Q: The target is prefoldin from Dacrymycetaceae.

Target sequence: MSGLSDDTLHKVLQQIQARTVAAQRELSLVRAQIAASERARKISQLTSGEISALPEGEVVRVYRGVGKMFVQEPRKVMERSLEVQEKDIEEELQALNKKAKRLEDEYQRTQGQLRDIFHSQQQS

Starting minibinder sequence: GSDDAVDRVWRQMNGQFIVAELPGEPASDMIERLRRFASKILDELEPDMSPEEAAEMREAVSEYLDELEEELTS

Backbone model:
Amino acid sequence: MSGLSDDTLHKVLQQIQARTVAAQRELSLVRAQIAASERARKISQLTSGEISALPEGEVVRVYRGVGKMFVQEPRKVMERSLEVQEKDIEEELQALNKKAKRLEDEYQRTQGQLRDIFHSQQQS
Amino acid sequence: GSDDAVDRVWRQMNGQFIVAELPGEPASDMIERLRRFASKILDELEPDMSPEEAAEMREAVSEYLDELEEELTS
């Protein structure tokens, strides 16, 4: 390995550090989005549980809150909307988890680069 | 602020507020089921709120359900 000038080494370290900070910042945002989507999924599951606990075969009027009022919806329409909502949440979580994985890999890569440079300096 | 956080949660809960009207059931029983459901949702959300935000949200939800019960039983 040819030696690097102090100025060149400084610029390389600054670039690696900038990538590390950027990956950490974006990962923090993605993790917050994951936590929010996981809460939304749990709430959607609680809502579906309330509907599935209702007696089957009986005439049951179901209402959904809209602003300051409740609007009657057919039970099947509400069930369908909750299924779509949960599917959308699951798809978002899958995308967010993939993005978090890519950012975690970037972070680990930059840490490995820093360790390699540190070891190179100690042995020279 | 905290008002922004409460409004956001309120909109989410408002879209999740469901109530079923069973044949012959008194309105008070229907509202009690809704109160229990709201409590489950608030329990799920509480760890992500400060104690002050959580108390404010529980009070806001309680006031909303009190108003609904009065409307349905008057």

A: All structures and binding outcomes here are computed predictions, with nothing measured experimentally.

Q: What happens with methionine in place of the binder's Phe17 and valine in place of its Ile18?

A: Predicted affinity rises, and this variant becomes the incumbent. Met17 keeps the backbone hydrogen bond to target Gly65 and the contact with target Phe70. Val18, on the binder's strand, still meets the target's Thr47, Ile51 and Met78 and adds Arg64. Either change could be responsible.

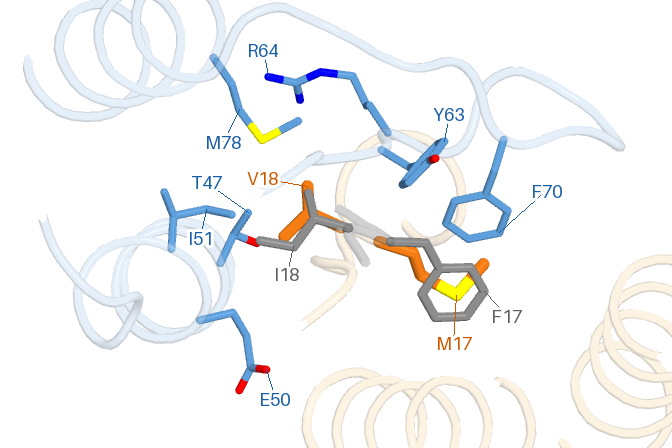
Methionine in place of Phe17 and valine in place of Ile18 near target Thr47, Ile51 and Phe70, with old side chains gray, new ones orange and target residues blue. These views use one predicted model apiece and draw its polar contacts as dashes; the text counts only contacts that most of the models share.

Q: And arginine in place of Tyr64 with glutamine in place of Leu68, on the binder's third helix?

A: The modelled interface deteriorates. Tyr64 rests against target Lys68 and Phe70, whereas arginine finds no stable partner, perhaps disfavored beside a positive lysine. Gln68 still touches target Phe70 and hydrogen-bonds to the backbone of target Lys68.

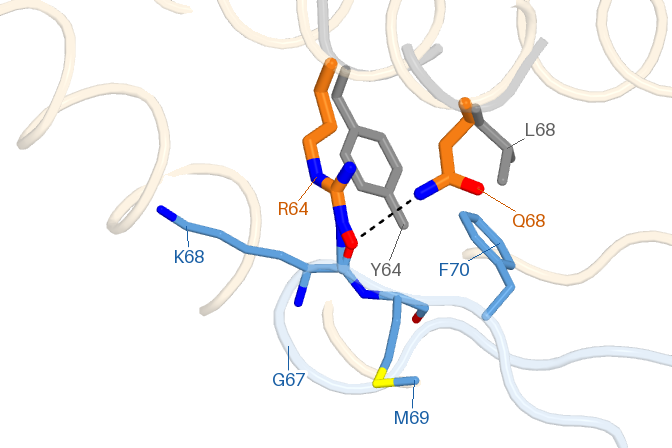
Arginine in place of Tyr64 and glutamine in place of Leu68, near target Lys68 and Phe70.

Q: What about histidine in place of both Gln16 and Pro23, with tryptophan in place of Glu44?

A: Together they are predicted to diminish binding. In the binder's loops, His16 loses a backbone hydrogen bond to target Thr47, while His23 gains one to target Glu58. On the second helix, Trp44 keeps target Lys42 but loses Ile43, possibly fitting poorly there.

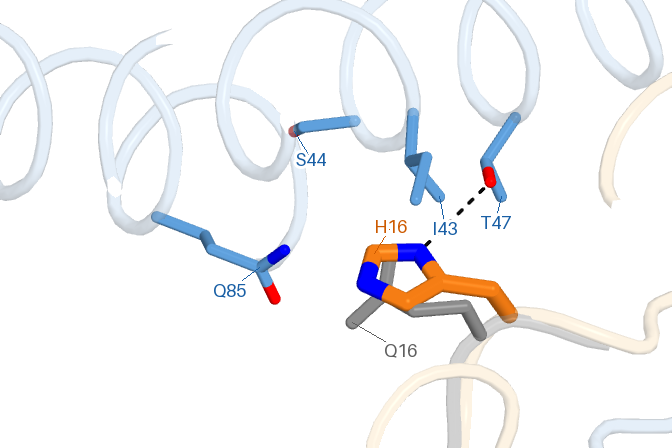
Histidine in place of Gln16, beside target Ile43, Ser44, Thr47 and Gln85.

Q: Leucine in place of Met17, with alanine in place of Val18?

A: Predicted affinity falls sharply. Leu17 preserves methionine's contacts, but Ala18 loses target Ile51 and only grazes the target's Thr47, Arg64 and Met78. Its methyl group is probably too small for this largely nonpolar patch, though that change is not isolated.

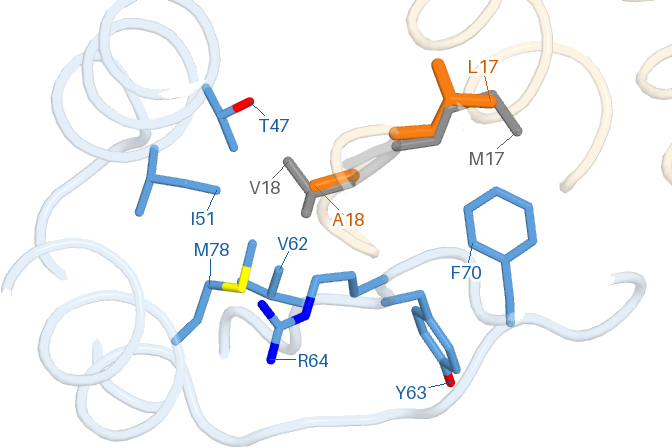
Leucine in place of Met17 and alanine in place of Val18, near target Ile51, Phe70 and Met78.

Q: How about tryptophan in place of Val18, tyrosine in place of Glu44 and phenylalanine in place of Leu68?

A: This combination is predicted to diminish binding. Trp18 reaches further, to the target's Glu50, Leu54 and Val62, and Phe68 adds target Tyr63. However, Tyr44 loses target Ile43, and binder Val19 leaves target Phe70. Touching more surface need not mean fitting better.

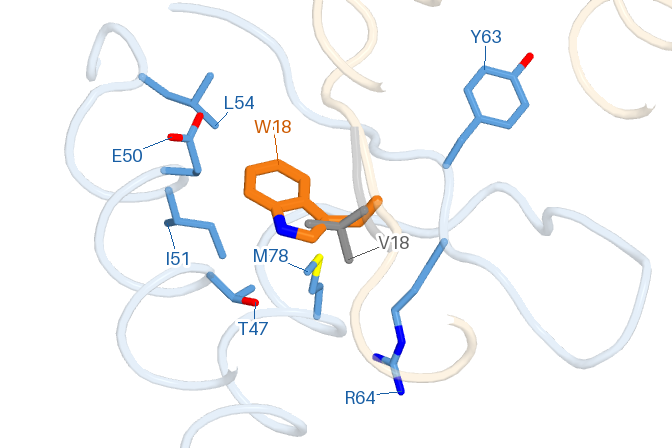
Tryptophan in place of Val18, among target Thr47, Glu50, Ile51, Leu54 and Met78.

Q: Methionine in place of Val18, and leucine in place of Lys40?

A: The modelled interface deteriorates greatly. Met18 retains the target's Ile51 and Met78 but loses Thr47 and Arg64. On the binder's second helix, Leu40 hardly reaches target Leu46, which lysine's longer chain lies against. Both losses may matter.

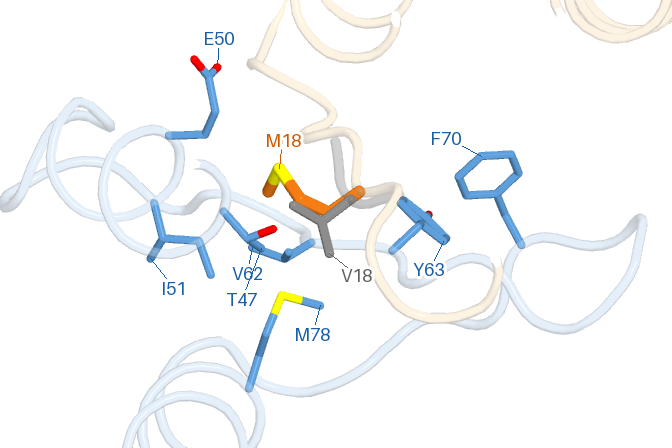
Methionine in place of Val18, near target Thr47, Ile51 and Met78.

Q: What comes of isoleucine in place of Glu21, with glutamine in place of both Phe37 and Ile41?

A: There is a large fall in predicted affinity. Ile21, just past the strand, keeps its backbone bond to target Arg61. On the second helix, Gln37 loses the target's Leu46 and Thr47, while Gln41 still touches target Ile43. Setting a polar amide against that hydrophobic side chain may be costly.

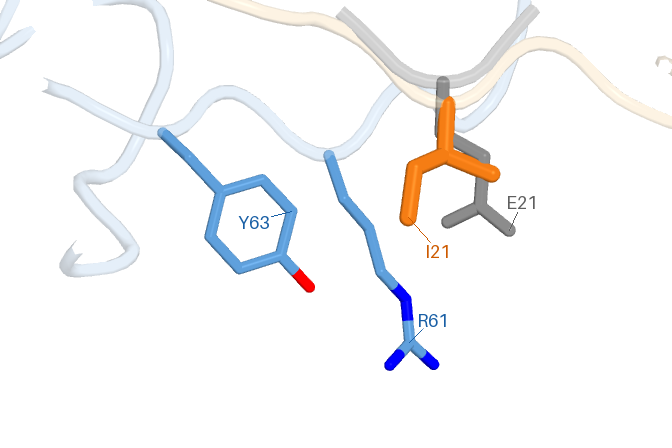
Isoleucine in place of Glu21, beside target Arg61 and Tyr63.

Q: And serine in place of Leu45 alone?

A: Predicted affinity falls. Leu45, on the second helix, covers target Ile43, which the small, polar serine scarcely reaches. Binder Asp48 also loses its packing against target Arg39. This suggests that target Ile43 benefits from nonpolar cover.

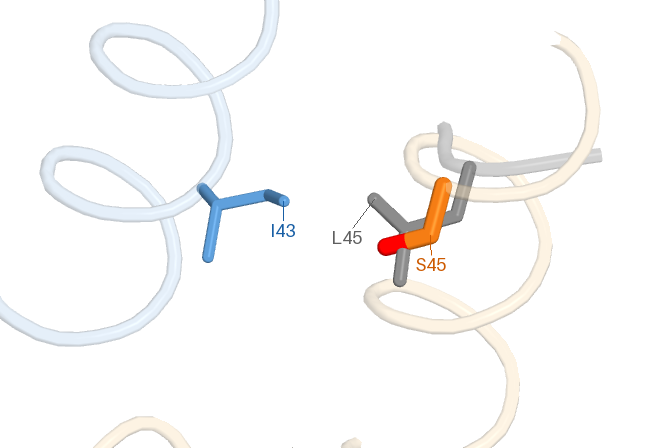
Serine in place of Leu45, beside target Ile43.

Q: Glutamine in place of Glu21, with asparagine in place of Phe37?

A: Predicted binding is about unchanged, so the incumbent stays. Gln21 keeps the backbone bond to target Arg61, while Asn37 gives up the target's Leu46 and Thr47 and retains Glu50. New hydrogen bonds elsewhere, to the backbone of target Gly65 and Gly67, may compensate. An aromatic ring at binder position 37 seems dispensable.

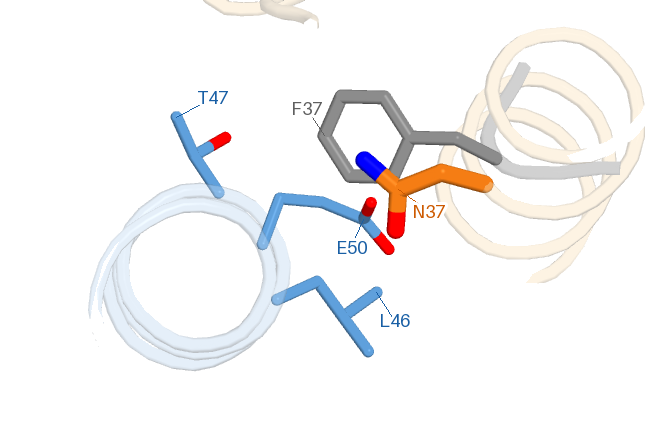
Asparagine in place of Phe37, near target Leu46, Thr47 and Glu50.

Q: What of phenylalanine in place of Gln16 and leucine in place of Tyr64?

A: The pair is predicted to diminish binding. Phe16 lies against the target's Ile43, Ser44 and Gln85, but cannot make glutamine's side-chain hydrogen bonds to target Thr47 and Gln85. Leu64 largely withdraws from target Lys68 and Phe70. Either loss could explain the result.

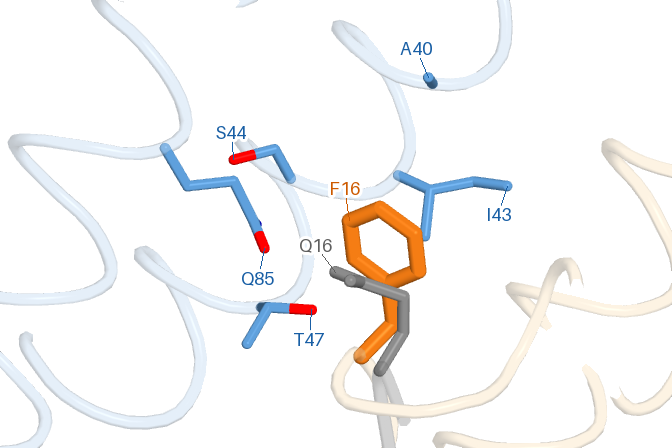
Phenylalanine in place of Gln16, near target Ile43, Ser44, Thr47 and Gln85.

Q: Arginine in place of Trp10, valine in place of Met17 and tyrosine in place of Val18?

A: Predicted affinity falls steeply. Arg10, on the first helix, loses only a glancing contact with target Lys68, and Val17 keeps methionine's partners. Tyr18 adds target Leu82 and a hydrogen bond to target Arg64. These contacts do not explain so large a drop.

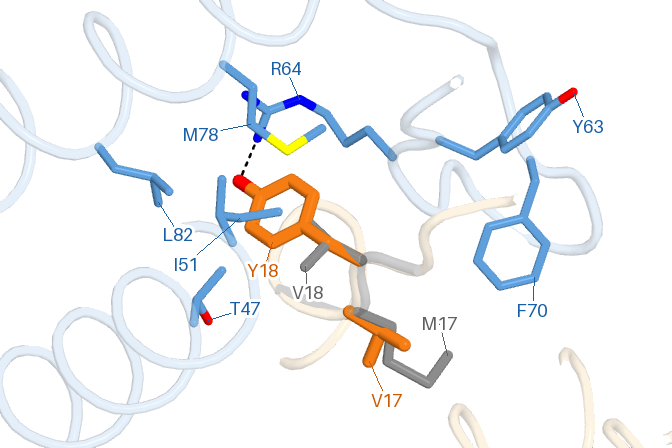
Valine in place of Met17 and tyrosine in place of Val18, near target Arg64, Phe70 and Leu82.

Q: How does valine in place of Glu44 fare?

A: It is predicted to boost binding and is carried into the new incumbent. Val44 keeps the target's Lys42 and Ile43 and adds Arg39. Although glutamate looks like the natural partner for these positive residues, a compact nonpolar group may better suit their hydrocarbon stems and the neighboring isoleucine.

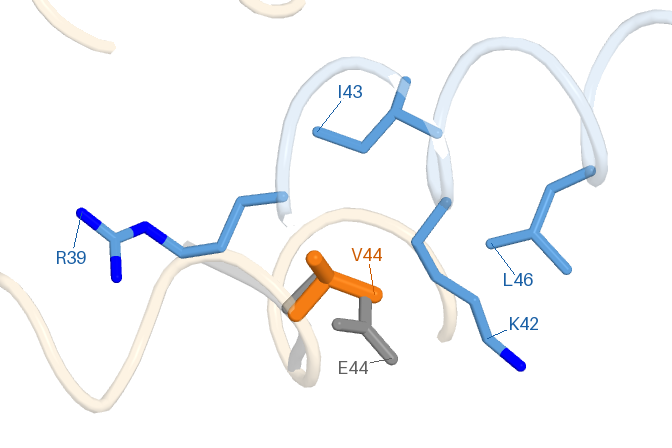
Valine in place of Glu44, beside target Arg39, Lys42 and Ile43.

Q: And leucine in place of Val19, leucine in place of Phe37 and histidine in place of Tyr64?

A: The modelled interface improves, making this the incumbent. Leu19, on the strand, keeps its backbone bond to target Tyr63 and its contact with target Phe70. Leu37 holds the target's Leu46 and Glu50 but loses Thr47, while His64 holds target Lys68 but loses Phe70. The benefit may be indirect, since binder Gly15 gains a backbone bond to target Gly65 and binder Glu21 settles against target Arg61. No single change can take the credit.

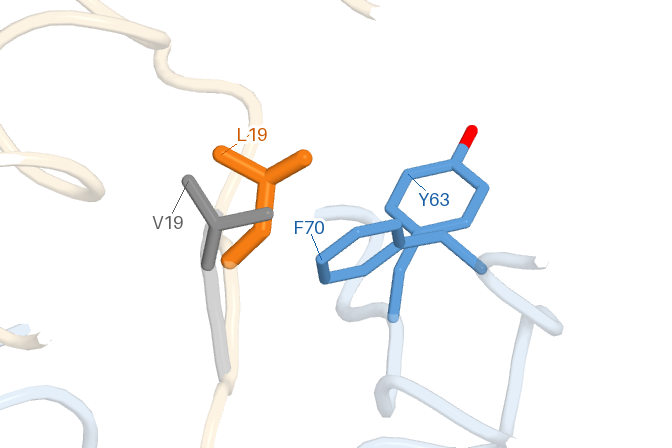
Leucine in place of Val19, beside target Tyr63 and Phe70.

Q: Methionine in place of Leu37?

A: That is predicted to diminish binding. Met37 trades target Leu46 for Thr47. Binder Gly15 also loses its hydrogen bonds to target Arg64 and Gly65, and binder His64 its bond to target Lys68, suggesting that the change shifts how the binder sits.

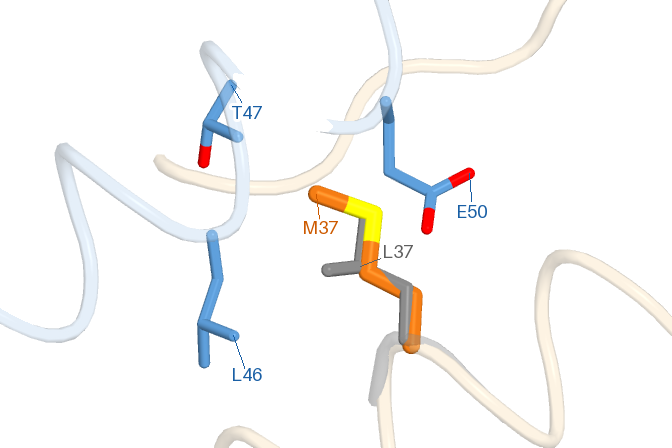
Methionine in place of Leu37, near target Leu46, Thr47 and Glu50.

Q: What about alanine in place of Asn14 and glutamate in place of Pro47?

A: Predicted affinity holds roughly steady, and the incumbent remains. Ala14, in a loop, bonds to the backbone of target Gly65 instead of Gly67, while binder Gly15 loses its own bond to that Gly65. Glu47, on the second helix, forms a salt bridge with target Lys42, where proline has no lasting contact. Gains and losses may cancel.

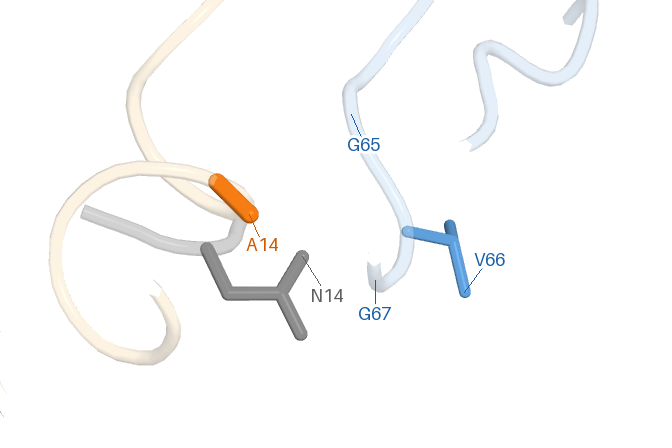
Alanine in place of Asn14, beside target Gly65, Val66 and Gly67.

Q: Valine in place of Glu21, with glutamate in place of Leu34?

A: The modelled interface deteriorates. Val21 keeps the backbone pairing but loses the salt bridge to target Arg61 and the hydrogen bond to target Tyr63. Glu34, on the second helix, only brushes target Phe70, whose ring probably suits leucine better than a charged group.

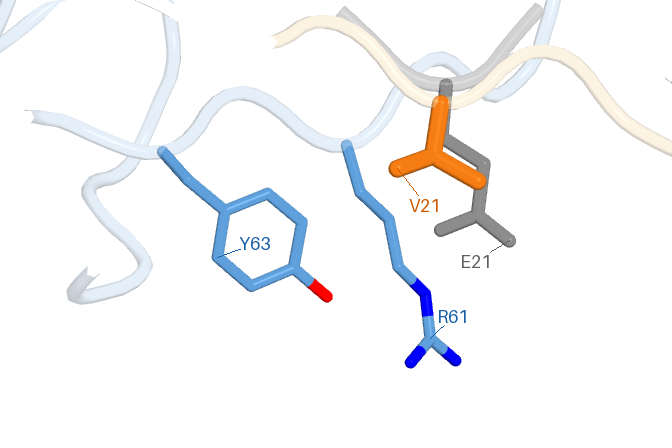
Valine in place of Glu21, beside target Arg61 and Tyr63.

Q: Which design is best overall?

A: The incumbent carrying Met17, Val18, Leu19, Leu37, Val44 and His64. Its predicted binding is far better than the starting design's, and its interface is modelled with confidence.

Its sequence: GSDDAVDRVWRQMNGQMVLAELPGEPASDMIERLRRLASKILDVLEPDMSPEEAAEMREAVSEHLDELEEELTS

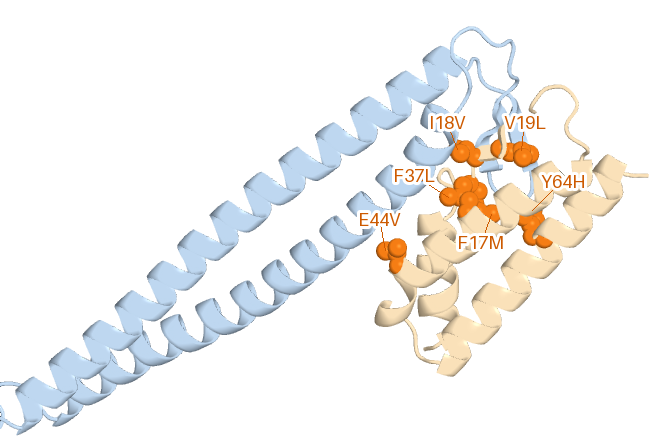
The whole final complex, with the target pale blue, the binder pale orange and side chains that differ from the start as orange spheres.

Q: So what does this target want from a binder?

A: The predictions favor backbone pairing from binder positions 17, 19 and 21 to the target's Gly65, Tyr63 and Arg61, with nonpolar side chains at binder positions 17, 19, 34 and 68 around target Phe70. They also favor hydrophobic cover for target Ile43 from binder Ile41, Val44 and Leu45. Single changes give the clearest evidence: valine over glutamate at 44, leucine over serine at 45, and leucine over methionine at 37.

The other preferences come from combined changes and are less certain. On the binder, the predictions favor compact valine at 18, glutamine at 16, glutamate or glutamine at 21, and histidine or tyrosine at 64 to reach target Lys68. They argue against alanine, methionine or large aromatics at 18, bulky rings at 44, nonpolar side chains at 21, and charged or polar ones at 34 and 41.